# Shaping a minibinder for a YokE-like PH domain-containing protein

The target, a YokE-like PH domain-containing protein from Jeotgalibaca (possibly one domain of it): MGLILKIEEVHEHLAAFNLLTPELQETLVYAQVMPSTGQFLLFGAYATLINGAYYVMGLEKERVVLVPLNKLTGKIDKKIEPIFIPHGELVDVQCKKGRMMNSVTFTGDEQELTVKISKVAMGMRWHKDNIPAFMDGAMALEAKVATKTIE

The starting minibinder, 64 residues long: DPPAVSNFRVQFPDGKTLEVIIPGPKKYTDAMVDDFVKEVLEEFPDVDAKYLKKKLREYIRENQ

Co-folded model of the target and the binder:
């Protein structure tokens, strides 16, 4: 009974849904999500994000990917498909680099999602290794959304 | 009923604090603890490694 999530398990899950790409792989991080009230219809997906729960997150060119984890085991539930946040749904992205953790806030028309990314997670060195790529991608998205906001 | 992930906090004798993620519950070997302490030191070089290792082993023993 191991609760340490191996990156190979994440890759296998994404591959089962034809989502595994080199770009996504290098940005995969272990994140705690803090959704706003009314999350059931978040970002056009009929998915409930659980406040304080952990997800594996990654970045694609035109969308954010979230892989839900089973709250009892911390493992991937193979039957649950990933959640997507299309970049077109975003009106703002704010990145904050902190001493112990980083955070990114994704803001849509009627919802907001803050993700917290601790710098170290025991047994998951892949997470620490991928944080630079994730944060670089999130900051690029922050800039992309800022320039996309045209009056 | 135990949570799958814990935010483990340590307050060091000098007043500094550290918060890290520990997946749980799980059996962790001494080698895994040693590797994790090394990983923490890569990110936080001024952490007291001996004190951190002590507190981690106590936490794991109490929660396995």
């Amino acid at each position: 009974m191991g609760l340490i999530l191996k990156i190979e398990e994440v890759h296998e899950h994404l591959a089962a849904f034809n989502l595994l790409t080199p770009e996504l792989q290098e940005t995969l991080v272990y994140a705690q999500v803090m959704p706003s009230t009314g999350q059931f219809l978040l970002f056009g997906a009929y998915a409930t994000l659980i406040n304080g729960a952990y997800y594996v997150m990654g970045l694609e060119k035109e969308r954010v990917v979230l892989v839900p984890l089973n709250k009892l085991t911390g493992k991937i539930d193979k039957k649950i498909e990933p959640i997507f946040i299309p970049h077109g749904e975003l009106v703002d992205v704010q990145c904050k680099k902190g001493r112990m953790m980083n955070s990114v806030t994704f803001t849509g028309d009627e919802q907001e999602l803050t993700v917290k990314i601790s710098k170290v997670a025991m047994g998951m060195r892949w997470h620490k290794d991928n944080i630079p790529a994730f944060m670089d991608g999130a900051m690029a998205l922050e800039a992309k959304v800022a320039t996309k906001t045209i009056e | 009923d135990p949570p799958a992930v814990s935010n483990f906090r340590v307050q060091f004798p000098d007043g500094k604090t550290l918060e890290v993620i520990i997946p749980g519950p799980k059996k962790y070997t001494d080698a895994m603890v040693d590797d994790f302490v090394k990983e923490v030191l890569e990110e936080f070089p001024d952490v007291d490694a001996k004190y951190l290792k002590k507190k981690l082993r106590e936490y794991i023993r109490e929660n396995q």

The binder's second strand lies along a target loop, with binder I21 making backbone hydrogen bonds to target V120 and M122. Its first strand meets target Y30 and Y54, while its first helix runs past target V120 and the positively charged K119, R125 and K128.

All structures and binding effects here are predicted by computation, not measured in a laboratory. Each step makes its replacements in the incumbent, the best binder so far.

## The first helix and the target's tyrosines

What's the verdict on K27N+M32D+E43V? Favourable: predicted binding improves, and this becomes the incumbent. In the binder's first helix, V43 keeps the contacts E43 has with target K119 and V120 and adds K128. Valine may suit the nonpolar surface formed by a valine and the hydrocarbon stems of lysines. Binder position 27 has no steady contact either way, and position 32 only grazes the target, so V43 is a plausible but unproven cause.

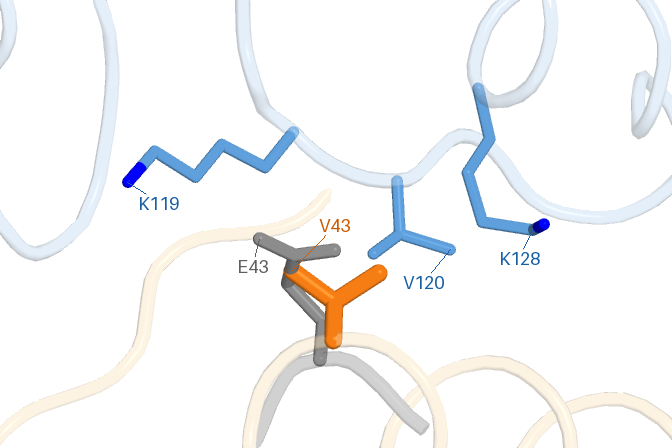
E43V beside target K119, V120 and K128, with the old side chain gray, the new one orange and target residues blue. These views use one predicted model apiece and draw its polar contacts as dashes; only those that persist from model to model count as bonds in the text.

Is V5L+K16D+Y28F better than, worse than or the same as the incumbent? Worse, by prediction, so it is dropped. Beforehand, binder V5 rests on target Y30 and Y54, the binder's loop residue Y28 meets target M122, and binder K16 has no steady partner. The variant cannot be placed on the target with confidence, so its contacts offer no explanation.

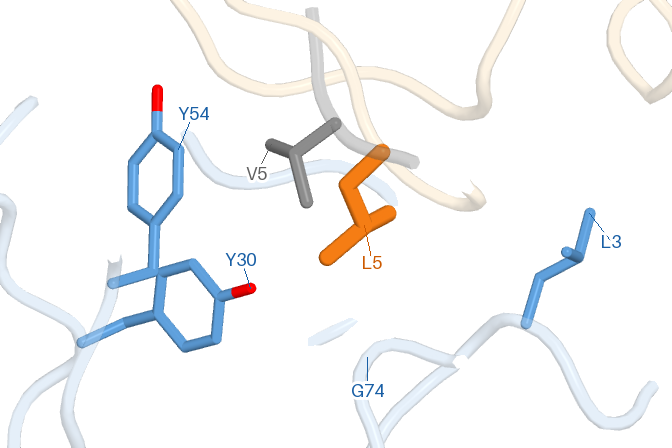
V5L near target L3, Y30, Y54 and G74.

How does A4W+F36G compare with the incumbent? It probably outperforms it by a wide margin, and both replacements are carried forward. In the binder's opening loop, A4 only brushes the target, whereas W4 lies against target I4, Y30, Y54 and L72 through G74 and hydrogen-bonds to the K71 backbone.

In the first helix, G36 gives up most of the phenylalanine's contact with target V120, A121 and M122, while binder E39 gains contact with M122 and a hydrogen bond to the target G123 backbone. Removing the ring may let the helix settle differently, but neither replacement can claim the gain alone.

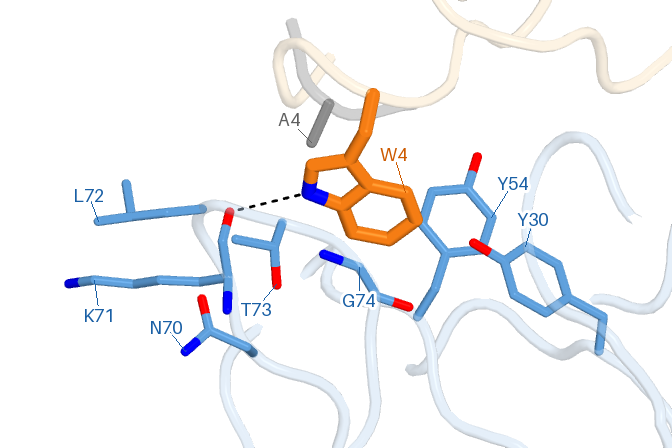
A4W among target Y30, Y54 and N70 through G74.

## The edge beside target M100

Does T17S+F44W make a better or a worse binder? A far worse one, as modelled. Binder F44, just after the first helix, touches target M100, K119 and V120, while W44 meets R99 and M100. Binder V43 also loses target V120, and binder E39 loses its bond to target G123, suggesting that the larger ring disturbs the helix. T17S removes only a faint contact with target M100.

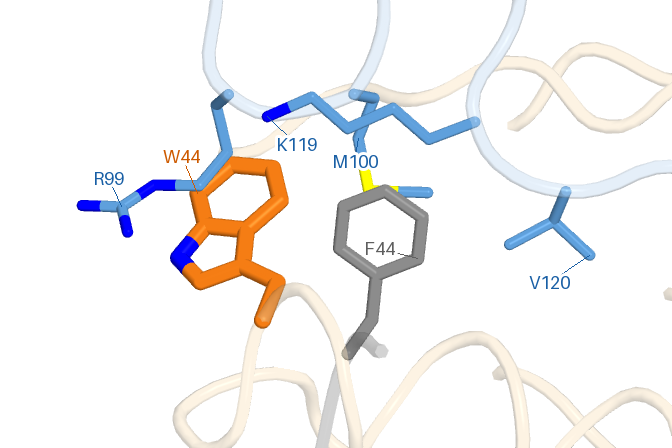
F44W beside target R99, M100, K119 and V120.

Is the binder worse than the incumbent after F44I+L56A, or not? It is predicted to bind far worse. Binder I44 keeps target M100 and V120 but misses K119. In the second helix, A56 scarcely reaches target M122, which L56 contacts directly. Both replacements stay hydrophobic but shrink, so poorer filling of the interface is a reasonable explanation, though their shares are unknown.

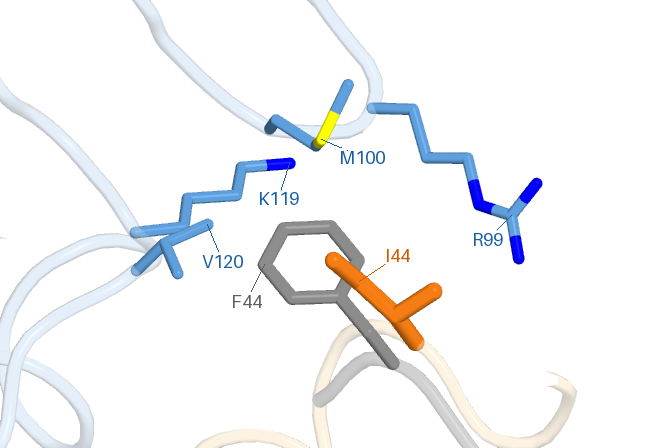
F44I with target R99, M100, K119 and V120.

## Around target M122

What's the verdict on P23W+G36Y? Strongly unfavourable, with much weaker computed binding. On the binder's second strand, P23 touches target I4. W23 spreads across target L3, I4, L5, Y30, G74 and M124 and hydrogen-bonds to the L3 backbone. Binder Y36 presses against target M122 and G123, where glycine only skims M122. The added contacts do not explain the loss; giving up proline's rigidity or restoring bulk at position 36 might.

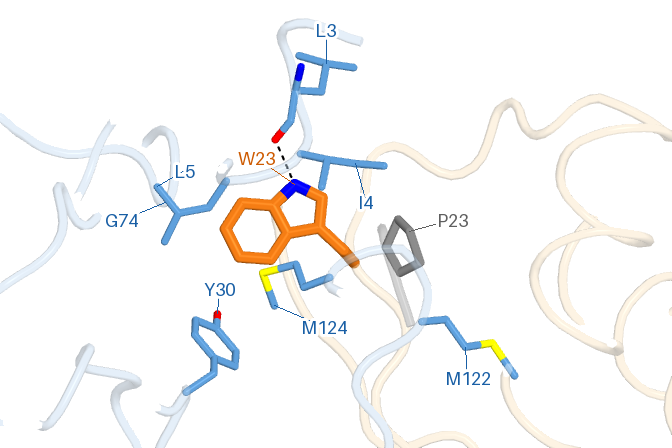
P23W among target L3, I4, L5, Y30, G74 and M124.

Is D1K+Y28F better, worse or the same for binding? Far worse, the prediction says. Binder position 1 has no steady contact with either charge, and F28 sits more firmly on target M122 than Y28 does, so the contacts leave this unexplained. Y28F has now appeared in two losing steps, which hints at a role for the tyrosine hydroxyl without isolating it.

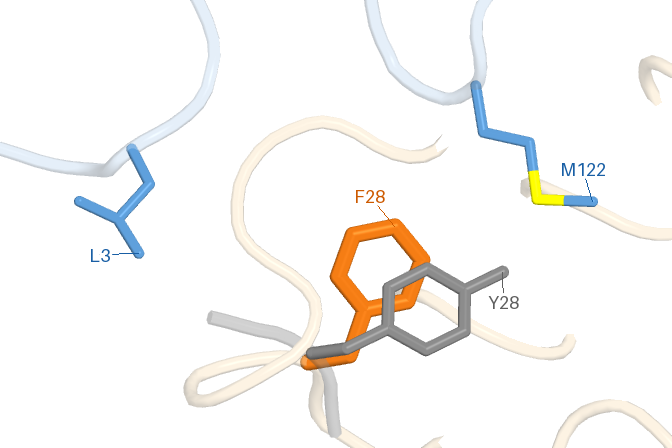
Y28F near target L3 and M122.

## The binder's strands and their neighbours

How does I21R+D32L affect the binder relative to the incumbent? It probably underperforms. Binder R21 keeps the backbone bonds to target V120 and M122 and the contact with A121, and adds a hydrogen bond to Q32, but loses the isoleucine's fit against Y54 and S118. In the first helix, L32 newly reaches target I4, and binder D35 gains a salt bridge to target R125. These additions may fail to repay the lost packing at the centre of the site.

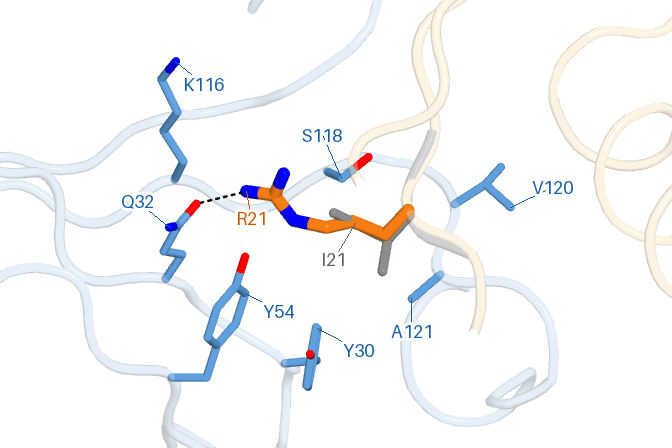
I21R among target Q32, Y54, S118, V120 and A121.

Does N7E+E19L turn this into a better or a worse binder? A much worse binder is predicted. On the first strand, N7 lightly touches target Y54, and E7 manages only glancing contact with Q32 and Y54. On the second, L19 meets target M100 just as E19 does, although binder L18 loses that contact. Moving a negative charge between the strands may be costly, but these modest contact changes do not account for so large a drop.

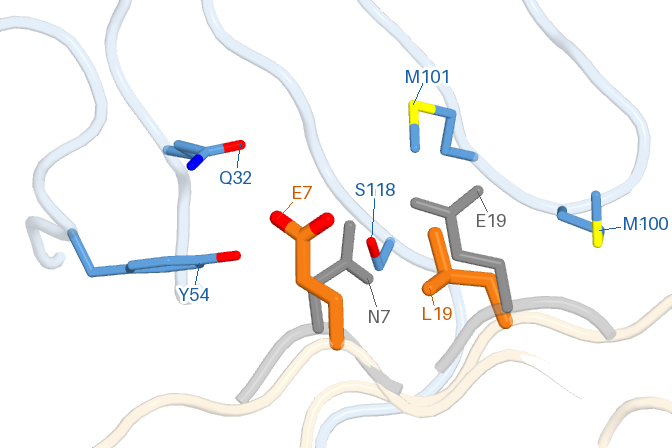
N7E+E19L near target Q32, Y54, M100 and M101.

Does E19R+E42G leave the binder worse than the incumbent, or not? It does, with weaker binding expected. Binder E42, in the first helix, forms salt bridges with target R125 and K128, and glycine forms none. Binder R19 also has only slight contact with target M100, where E19 sits snugly. Both replacements remove a negative charge facing a site rich in lysine and arginine, which plausibly weakens the attraction.

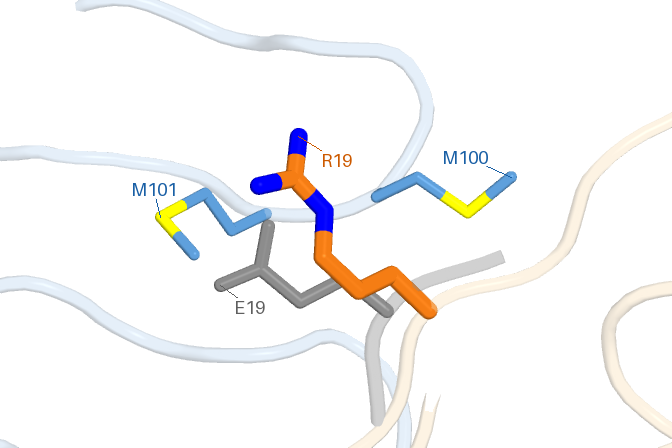
E19R beside target M100 and M101.

## The opening loop, first strand and helix end

What's the verdict on W4A+V5L? Favourable: modelled binding improves, and the pair enters the incumbent. Binder A4 gives up the tryptophan's reach but keeps target L72 and T73 and makes a backbone-to-backbone hydrogen bond with K71. Binder L5 covers target I4, Y30 and Y54, where V5 meets only Y54, and binder N7 gains hydrogen bonds to target Q32 and Y54.

Leucine seems to take over the surface that tryptophan vacates. V5L also belongs to an earlier losing step, so its value may depend on its neighbours, or its companions there may have caused the loss.

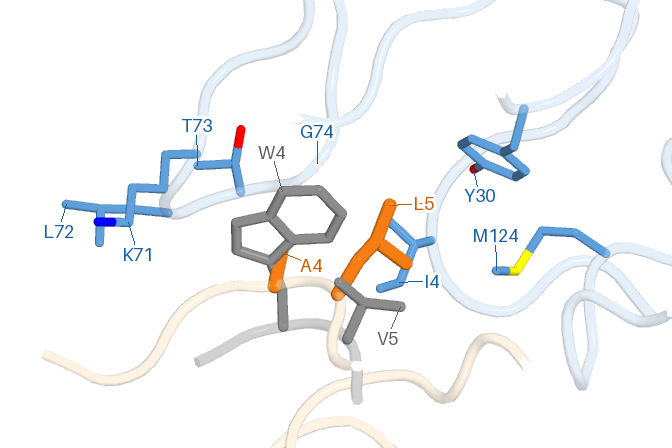
W4A+V5L among target I4, Y30, K71, L72 and T73.

Is L5V+V43E better than, worse than or level with this incumbent? Far worse in predicted binding. Both replacements restore starting residues. Binder V5 keeps the target's tyrosines but loses I4, and binder N7 loses its bond to target Q32. Binder E43 retains target K119 and V120 and even adds a salt bridge to K128. That bridge may not repay the cost of drawing a charge partly out of water, though the shorter side chain at position 5 could contribute too.

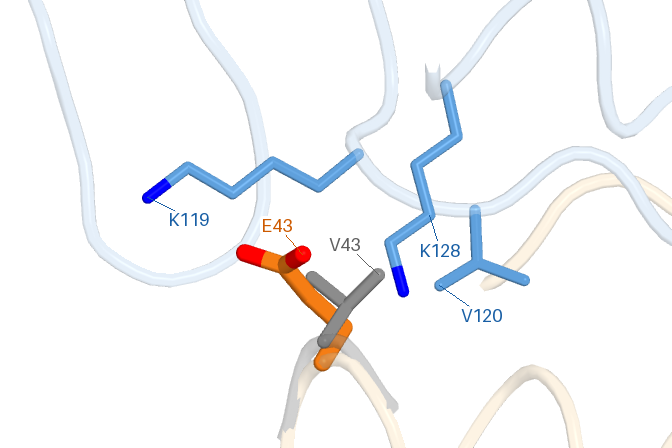
V43E beside target K119, V120 and K128.

How does L5V+I21L measure up against the incumbent? It probably falls short. Binder V5 again loses target I4, while L21 keeps all the partners of I21. Nearby, the hydrogen bonds from binder A4 to target K71 and from binder N7 to target Q32 and Y54 disappear. Conservative replacements may therefore be enough to shift the first strand out of position.

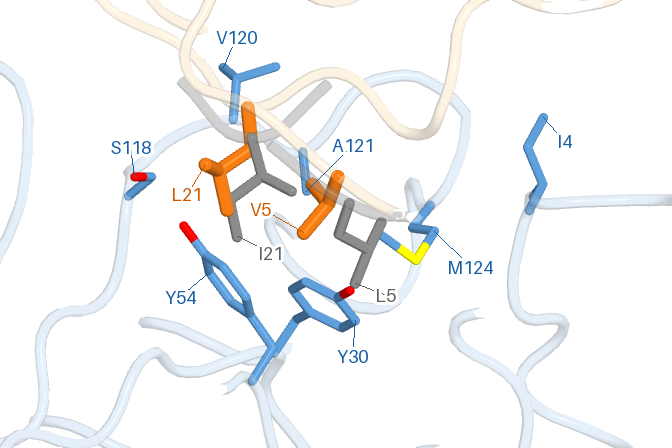
L5V+I21L among target I4, Y30, Y54, S118 and A121.

## The helix face and its flanking contacts

Would N27K+Y28F+V43E give a better or a worse binder? A far worse one, as computed. In the binder's loop, position 27 trades a faint contact with target I4 for faint ones with L72 and T73, and F28 stays on target M122. Binder E43 touches target K119 and V120 as valine does, this time without a salt bridge. The contacts explain little, although Y28F and V43E both recur from earlier losses.

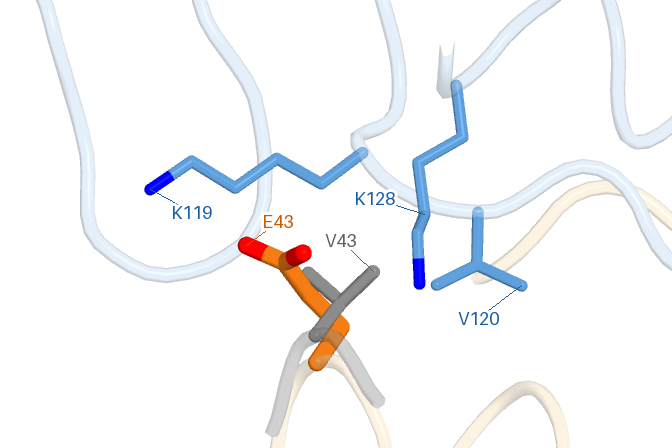
V43E with target K119, V120 and K128.

Is the binder worse than the incumbent after D32T+E39D+V40A, or not? It is expected to bind far worse. All three lie in the first helix. Binder E39 stretches along target V120, R125 and K128; the shorter D39 keeps the bond to the G123 backbone and forms a salt bridge with R125, but loses that packing. Binder T32 gains target L3, position 40 stays marginal, and binder V43 loses target K119. Reach at position 39 may matter as well as charge, though this step does not isolate it.

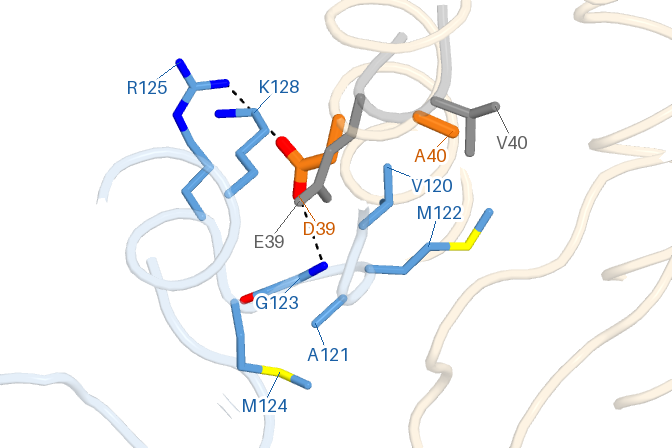
E39D+V40A near target V120, M122, G123, R125 and K128.

What's the verdict on L5F+I21L+D46S? Unfavourable, with far weaker predicted binding. Binder F5 stays on the target's tyrosines but exchanges I4 for M124. Binder L21 preserves the contacts of I21, and position 46 has no steady partner before or after. Binder T17 gains a hydrogen bond to target R99, but those from binder A4 and N7 vanish again. The ring may fit this spot less well than leucine's flexible branch.

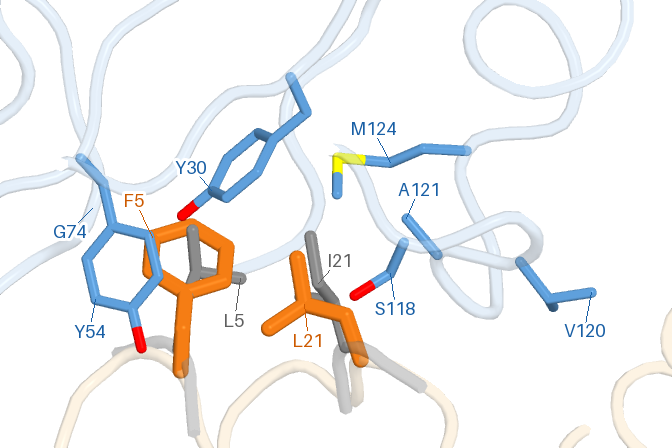
L5F+I21L among target Y30, Y54, S118, A121 and M124.

Is A4S+I22G+V43E better than, worse than or the same as the incumbent? Far worse, by prediction. Binder S4 loses the alanine's hold on target K71, L72 and T73, and binder L5 loses target Y54. Binder G22 hardly reaches target M122, which I22 rests against, and glycine may also loosen the strand. Binder E43 again forms a salt bridge to target K128 without rescuing the design. Any of the three could contribute.

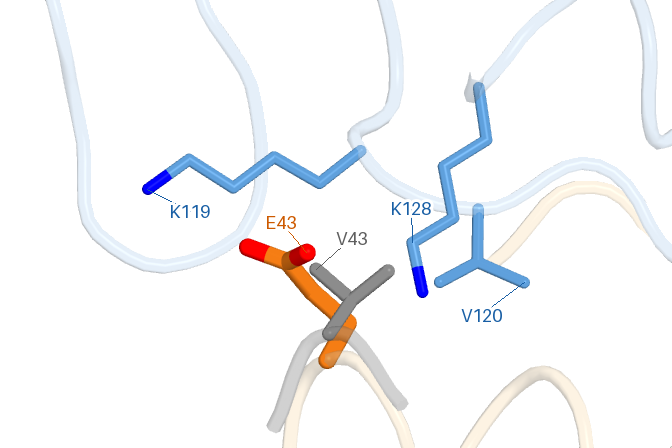
V43E near target K119, V120 and K128.

## What this target wants from a binder

The best design overall is the incumbent left by W4A+V5L, which differs from the start by V5L+K27N+M32D+F36G+E43V. It is predicted to bind far better than the starting design, and its interface is modelled with confidence.

Its sequence: DPPALSNFRVQFPDGKTLEVIIPGPKNYTDADVDDGVKEVLEVFPDVDAKYLKKKLREYIRENQ

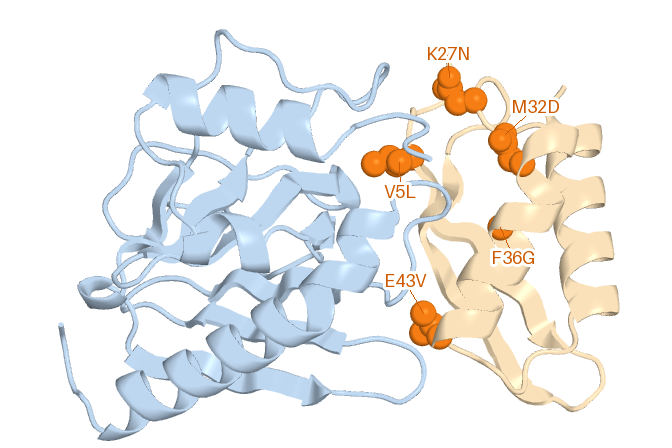
The final complex, with the target pale blue, the binder pale orange and side chains that differ from the start as orange spheres.

Every step combines replacements, so preferences at single positions are inferences. At the centre, the predictions favour a hydrophobic second strand, with binder I21 bonded to the backbone of target V120 and M122 and its side chain against Y30 and Y54. Binder V20, I22, P23, Y28 and L56 surround target M122.

On the tyrosine side, they favour leucine at binder position 5, reaching target I4, together with a small A4 against the target's K71 loop and a neutral, hydrogen-bonding N7. Along the first helix, they favour glycine over an aromatic ring at 36, a long glutamate at 39, an acidic residue at 42 for target R125 and K128, and nonpolar valine at 43. Nearby, binder F44 suits target M100 and K119, and binder E19 pairs with target K116.

The predictions discourage combinations that restore glutamate at binder position 43, remove the hydroxyl at 28, resize F44, replace I21 or trim I22 or L56. Extra contacts alone are a poor guide, since several variants gain a salt bridge or a broad aromatic surface and are still predicted to bind worse.